# Designing a minibinder against a Chitinophaga nucleotidyltransferase

The target is a predicted nucleotidyltransferase from Chitinophaga, or possibly one domain of it.

Target sequence: MHTYLTDRLPAIREACLIHRIKTLYVFGSVVDGRFRPGESDIDMWVELKRMRKADQAPTLLQIWLSFQQILACEVDLLPKSAIRGVHFKRYLQLYQVKIFDAEDF

Starting binder: QELEEEIKIIDSKNSRSLFRWARWLLYLFAAILREAYIDGELSPEEAVEEYRRFLKLIFENFDLSDEEKKELTKEFEKSLEKIKKKIKKNQ

Computed backbone of the complex, before any changes:
């Protein structure tokens, strides 16, 4: 996992607590050695804590805004429900890295 | 081969990632709101209002071009019409 992200993990984890995140994972260039600061985005997927359906997309927007500010780069943020397809799921199982779990706090 | 395709999909997000993420989030929310209406969590009027409010939030928080706003508004109206049709069928 690239040091650009590891240096910012404390701030990311604090934002996870604030924004009702259950688990947060990263994948893509930030974990596979291809990440270039200033050029690459950071790919993430998130599981939210239980909430009203009407709150889910506004919450994802707030999370995205917070992560964009903390990381100062483009963030691609997917909810758990967007994780579809056998090949994408297999890729994630092999390469994803968990960076936050609410049960650890 | 499939791993290369997955890497290409991730890398191509850099070229239009903001617009594609906003559009995708708009579609996701439409599906969520339809489910909430069907499940009785929202009235039809509440679902439409939440959806309109969300489009406003997208425009306020994303730096989109006029062309991107026009395209996203078109997609919004299509999704809204599907929500309205579902409401009429259930009445």

Every structure and outcome here comes from computational prediction, and no binding was measured.

## Trial 1

Q: What does W24L do in the binder's first helix?

A: Predicted affinity decreases sharply, and the model cannot place the binder reliably. W24 lies against the target's L78, P79 and A82. Leucine is also hydrophobic, but probably cannot cover that patch as a broad, flat ring does.

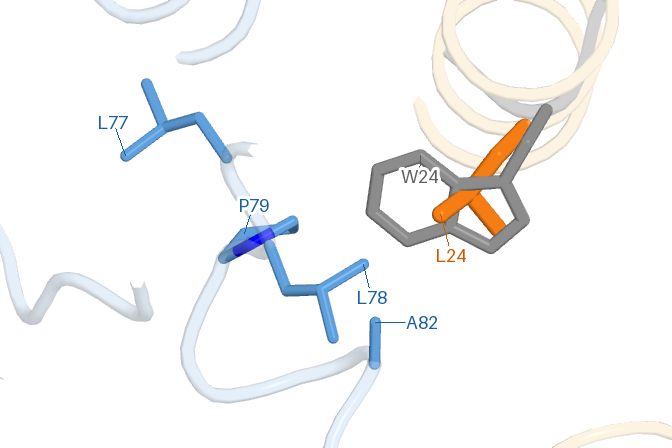
W24L near target L77, L78, P79 and A82, with the old side chain gray, the new one orange and target residues blue. Dashes in these pictures mark polar contacts in a single prediction; the discussion ignores those that don't recur across predictions.

## Trial 2

Q: How does L18I/F29W fare in the same helix?

A: It brings a large predicted loss and an uncertain pose. L18 originally meets target W64, while F29 covers target A54, A57 and P58. Isoleucine's branching near the backbone or tryptophan's extra bulk could spoil the fit, but the pair does not separate them.

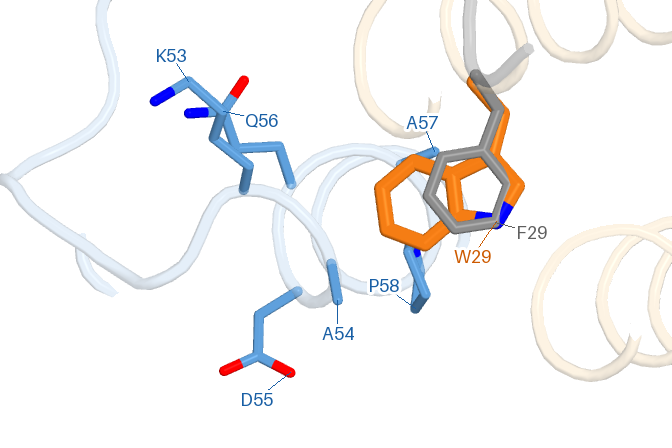
F29W, overlaid on the earlier pose, near target A54, A57 and P58.

## Trial 3

Q: What about F29I alone?

A: Predicted binding is much weaker, with no dependable pose. The target's A54, A57 and P58 have small, nonpolar side chains that an aromatic ring can lie across. The shorter, branched isoleucine likely leaves part of that surface uncovered.

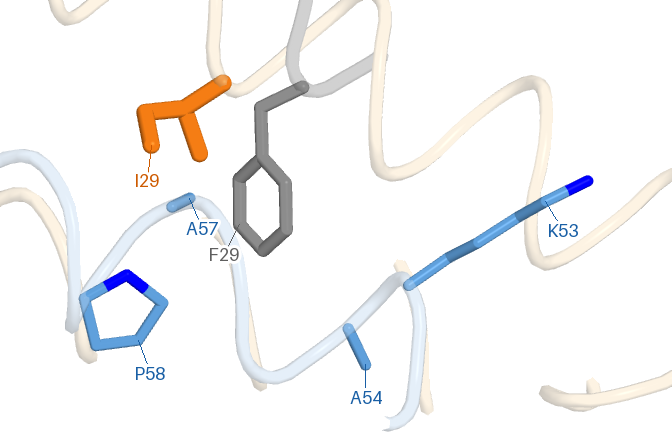
F29I near target K53, A54, A57 and P58.

## Trial 4

Q: What follows from E41D, in the loop after the first helix?

A: Predicted affinity is lower. E41 rests against target K53 and forms a salt bridge with it, whereas D41 only grazes it. Aspartate keeps the charge but is one carbon shorter, so reach appears to matter.

Binder E35 also loses K53, and binder W21 loses a hydrogen bond to the backbone of target L77. A new contact between binder I10 and target F88 does not compensate.

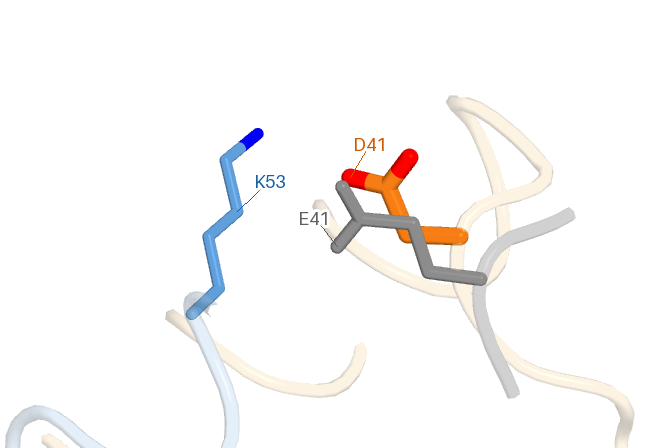
E41D beside target K53.

## Trial 5

Q: How does the neighboring loop position respond to L42F?

A: Predicted affinity falls steeply, and the binder's placement becomes uncertain. L42 sits against target A54. A larger, rigid ring may crowd that spot or distort the loop.

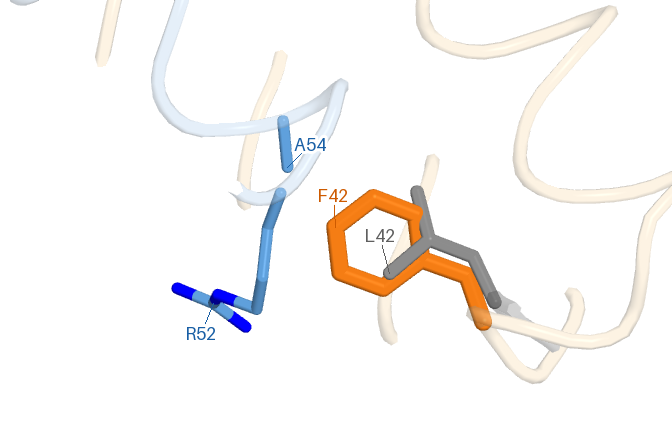
L42F near target R52 and A54.

## Trial 6

Q: What happens with K13N/F54Y, one edit in each of the first two helices?

A: The predicted loss is large, and no reliable pose emerges. K13 only skims target D43, D76 and L78, while binder F54 nestles against target A57, P58 and L61. Adding a hydroxyl at that nonpolar site could be costly, though removing a positive charge near two aspartates could also contribute.

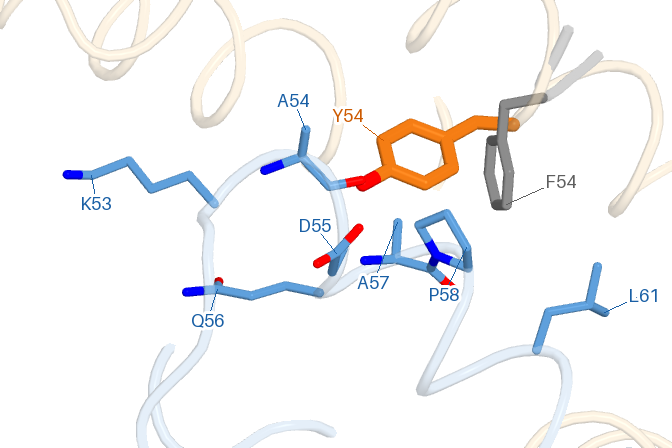
F54Y, overlaid on the earlier pose, near target A57, P58 and L61.

## Trial 7

Q: How does S17V/E35K affect the design?

A: Predicted binding weakens greatly, leaving the pose in doubt. S17 lies at the fringe of target D41 and D76, and E35 touches target K53. Valine removes a hydroxyl near acidic groups, and lysine puts like charges together. Either may be responsible.

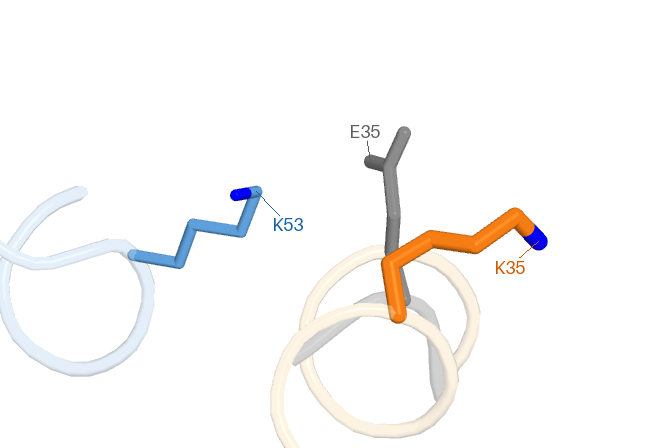
E35K, overlaid on the earlier pose, beside target K53.

## Trial 8

Q: What does N14R/L28F do in the first helix?

A: Predicted affinity increases, and this becomes the working design. L28 touches target P79, whereas F28 reaches A57 and L60 as well. Position 14 stays peripheral, trading a faint contact with target D41 for faint ones with Q68 and E74.

The pose shifts, and binder S17 gains a hydrogen bond to target E74. Fuller hydrophobic packing is a plausible explanation, but neither edit is tested alone.

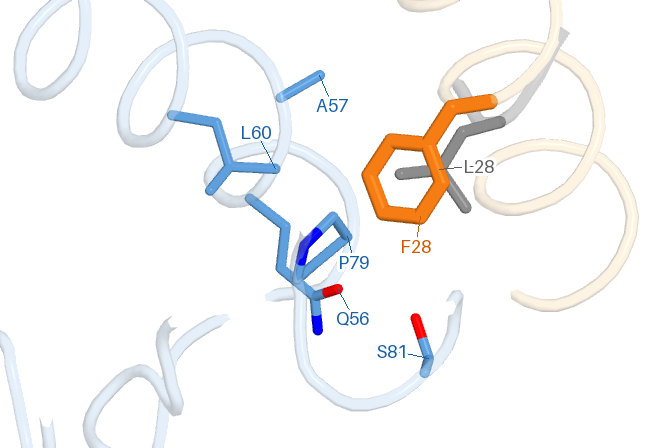
L28F near target A57, L60 and P79.

## Trial 9

Q: What comes of L33F/D39K, toward the end of that helix?

A: Predicted affinity is far lower, with no trustworthy pose. L33 contacts target A54, and D39 forms a salt bridge with target K53. Reversing the charge would turn attraction into repulsion, while phenylalanine may be too bulky. Their shares of the loss are unknown.

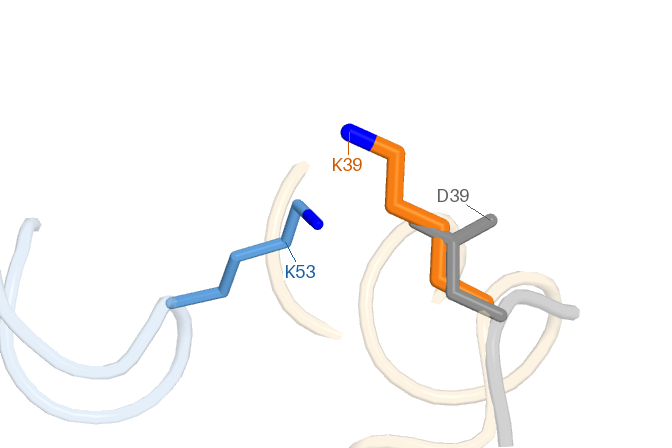
D39K, overlaid on the earlier pose, beside target K53.

## Trial 10

Q: How does F62L fare in the loop after the second helix?

A: It gives a predicted gain and joins the working design. Both side chains contact target L61 and W64, so the contacts do not explain the difference. The loop may simply accommodate a smaller residue more easily.

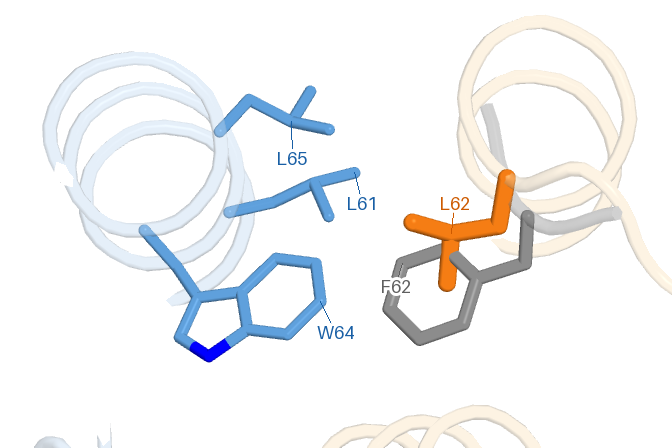
F62L near target L61, W64 and L65.

## Trial 11

Q: What does L57M do in the second helix?

A: Predicted affinity is about the same, so L57 stays. Leucine here touches target P58, and the longer, flexible methionine also reaches target L61 and Q62. Touching more residues need not strengthen predicted binding.

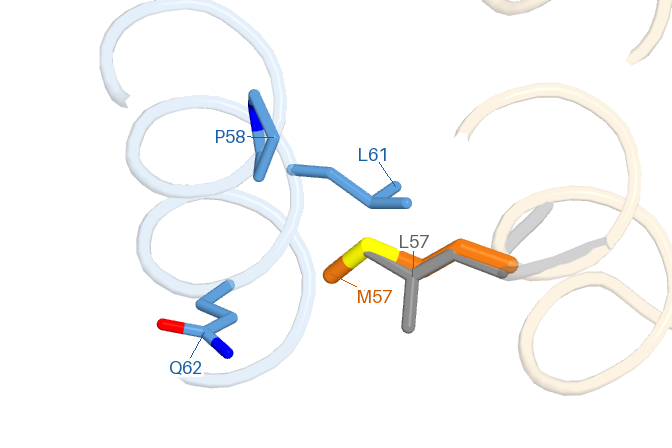
L57M near target P58, L61 and Q62.

## Trial 12

Q: What happens when F54Y is made by itself?

A: Predicted affinity decreases greatly. Tyrosine keeps the contacts with target A57, P58 and L61, and adds a hydrogen bond to the backbone of A57. However, binder W21 trades target L61 for L77, and binder E41 no longer nestles against target K53.

Fitting a polar group into this site may cost more than the new bond returns. F54Y could therefore also account for the loss in trial 6.

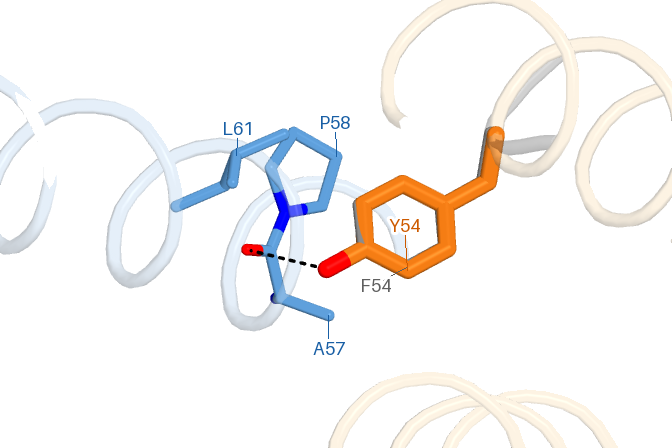
F54Y near target A57, P58 and L61.

## Trial 13

Q: What is the effect of L33N/N61L, in the first and second helices?

A: Predicted binding is weaker. The polar N33 keeps little of leucine's contact with target A54. At binder position 61, leucine retains target L65 and adds target L61.

Binder E50 gains a salt bridge with target R52, but binder F54 loses target L61. The lost hydrophobic contacts may outweigh the additions, though neither edit can be singled out.

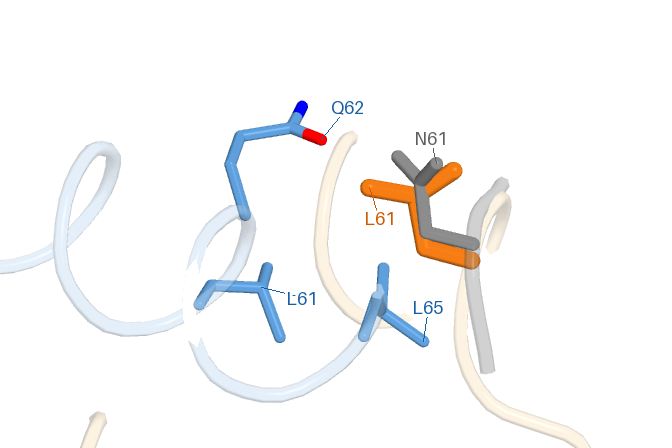
N61L near target L61, Q62 and L65.

## Trial 14

Q: How does the first helix respond to L18T?

A: Predicted affinity is essentially unchanged, and L18 is kept. Threonine still meets target W64, and binder L25 picks up target A57. Position 18 seems to tolerate a smaller, branched residue, which hints that F29W was the more disruptive edit in trial 2.

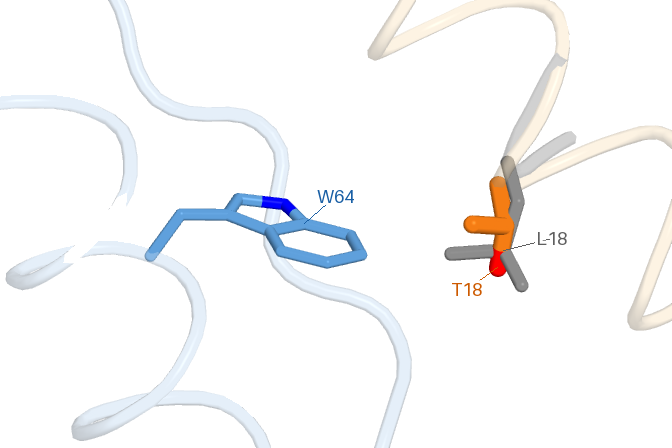
L18T beside target W64.

## Trial 15

Q: What does L62N do at the loop position edited in trial 10?

A: Predicted binding is stronger, and N62 is carried forward. Leucine lies against target L61 and W64, while asparagine only brushes L61 and L65. Binder W21 exchanges target L61 for L60 and L77, and binder N61 loosens from target L65.

Going from phenylalanine to leucine to asparagine brings a predicted gain at each step. Less bulk here may let the rest of the interface settle better.

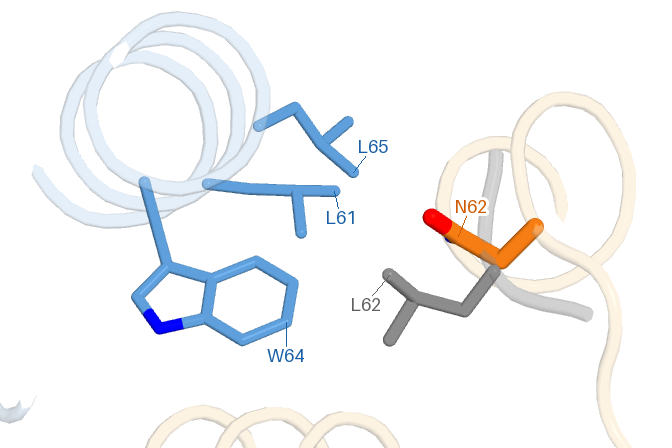
L62N near target L61, W64 and L65.

## Trial 16

Q: How does the double loop edit E41Y/L42N fare?

A: The result is a large predicted loss, without a reliable pose. E41 now holds target K53 through side-chain packing, a salt bridge and a hydrogen bond to its backbone, while L42 only grazes target A54. Losing the carboxylate is a likely cause, although L42N could also unsettle the loop.

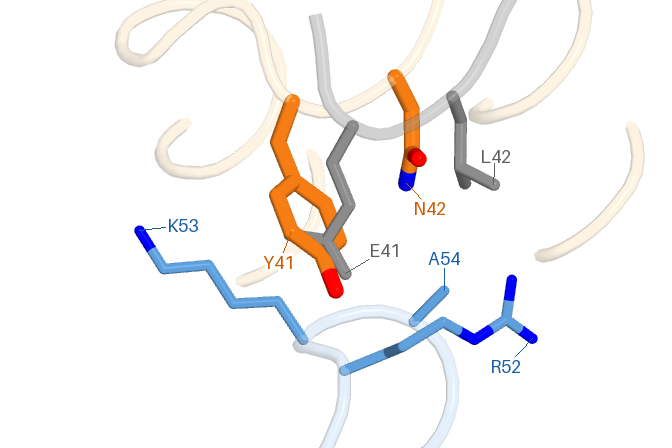
E41Y/L42N near target R52, K53 and A54.

## Trial 17

Q: What follows from I32A/N61T, one edit in each of the first two helices?

A: Predicted affinity drops substantially. A32 still touches target K53, and T61, much like N61, makes only marginal contact, near target L61 and L65.

Binder L25 and F28 gain target A57, but binder A36, E50 and L57 lose target K53, A54 and P58, respectively. Isoleucine's bulk may support this end of the interface, though the two edits are not separated.

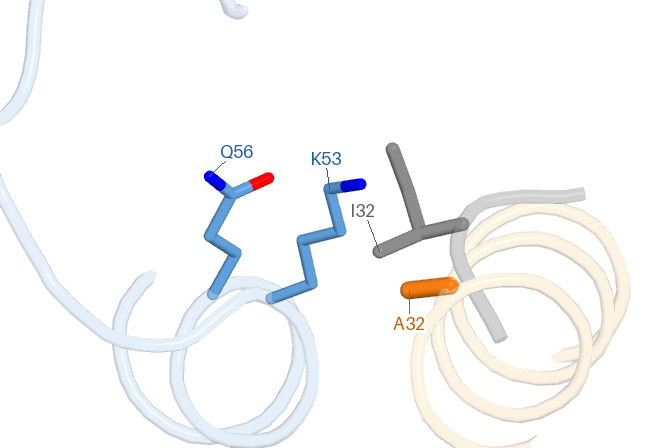
I32A near target K53 and Q56.

## Trial 18

Q: What does S17L/E41W do?

A: Predicted affinity is much lower, and the model cannot settle on a pose. Leucine cannot make S17's side-chain hydrogen bond to target E74, and tryptophan cannot make E41's salt bridge to target K53. Either missing partner could contribute.

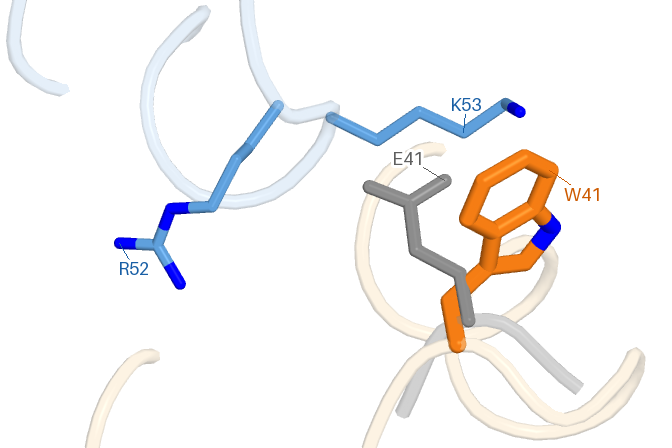
E41W, overlaid on the earlier pose, near target R52 and K53.

## The final design

The best design comes from trial 15 and carries N14R/L28F/F62N relative to the start. Its predicted binding is much stronger, and its interface is modelled with confidence.

Final binder: QELEEEIKIIDSKRSRSLFRWARWLLYFFAAILREAYIDGELSPEEAVEEYRRFLKLIFENNDLSDEEKKELTKEFEKSLEKIKKKIKKNQ

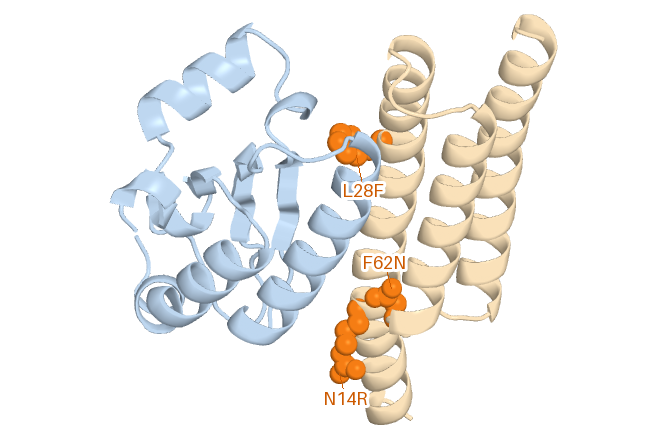
The final complex, with the target pale blue, the binder pale orange and side chains that differ from the start as orange spheres.

## What this target wants from a binder

The predictions favor a closely fitted hydrophobic core. Binder W21 and L25 cover the region around target L60, and W24 meets target P79 and A82. F28, which arrived together with R14, spans target L60 and P79. Binder F29 and F54 lie over target A57 and P58. Leucine at 24, isoleucine at 29 and tyrosine at 54 each bring a large predicted loss.

Around target K53, the predictions favor acidic side chains at binder positions 35, 39 and 41, with I32 alongside. The clearest evidence is at 41, where glutamate reaches the lysine and aspartate falls short. Binder S17 supplies a hydrogen bond to target E74, though its value is never isolated.

At the edges, binder position 18 tolerates threonine, 57 tolerates methionine, and 62 does best with the small, polar asparagine. The predictions argue against phenylalanine at 42 and, less directly, against placing positive charge beside target K53.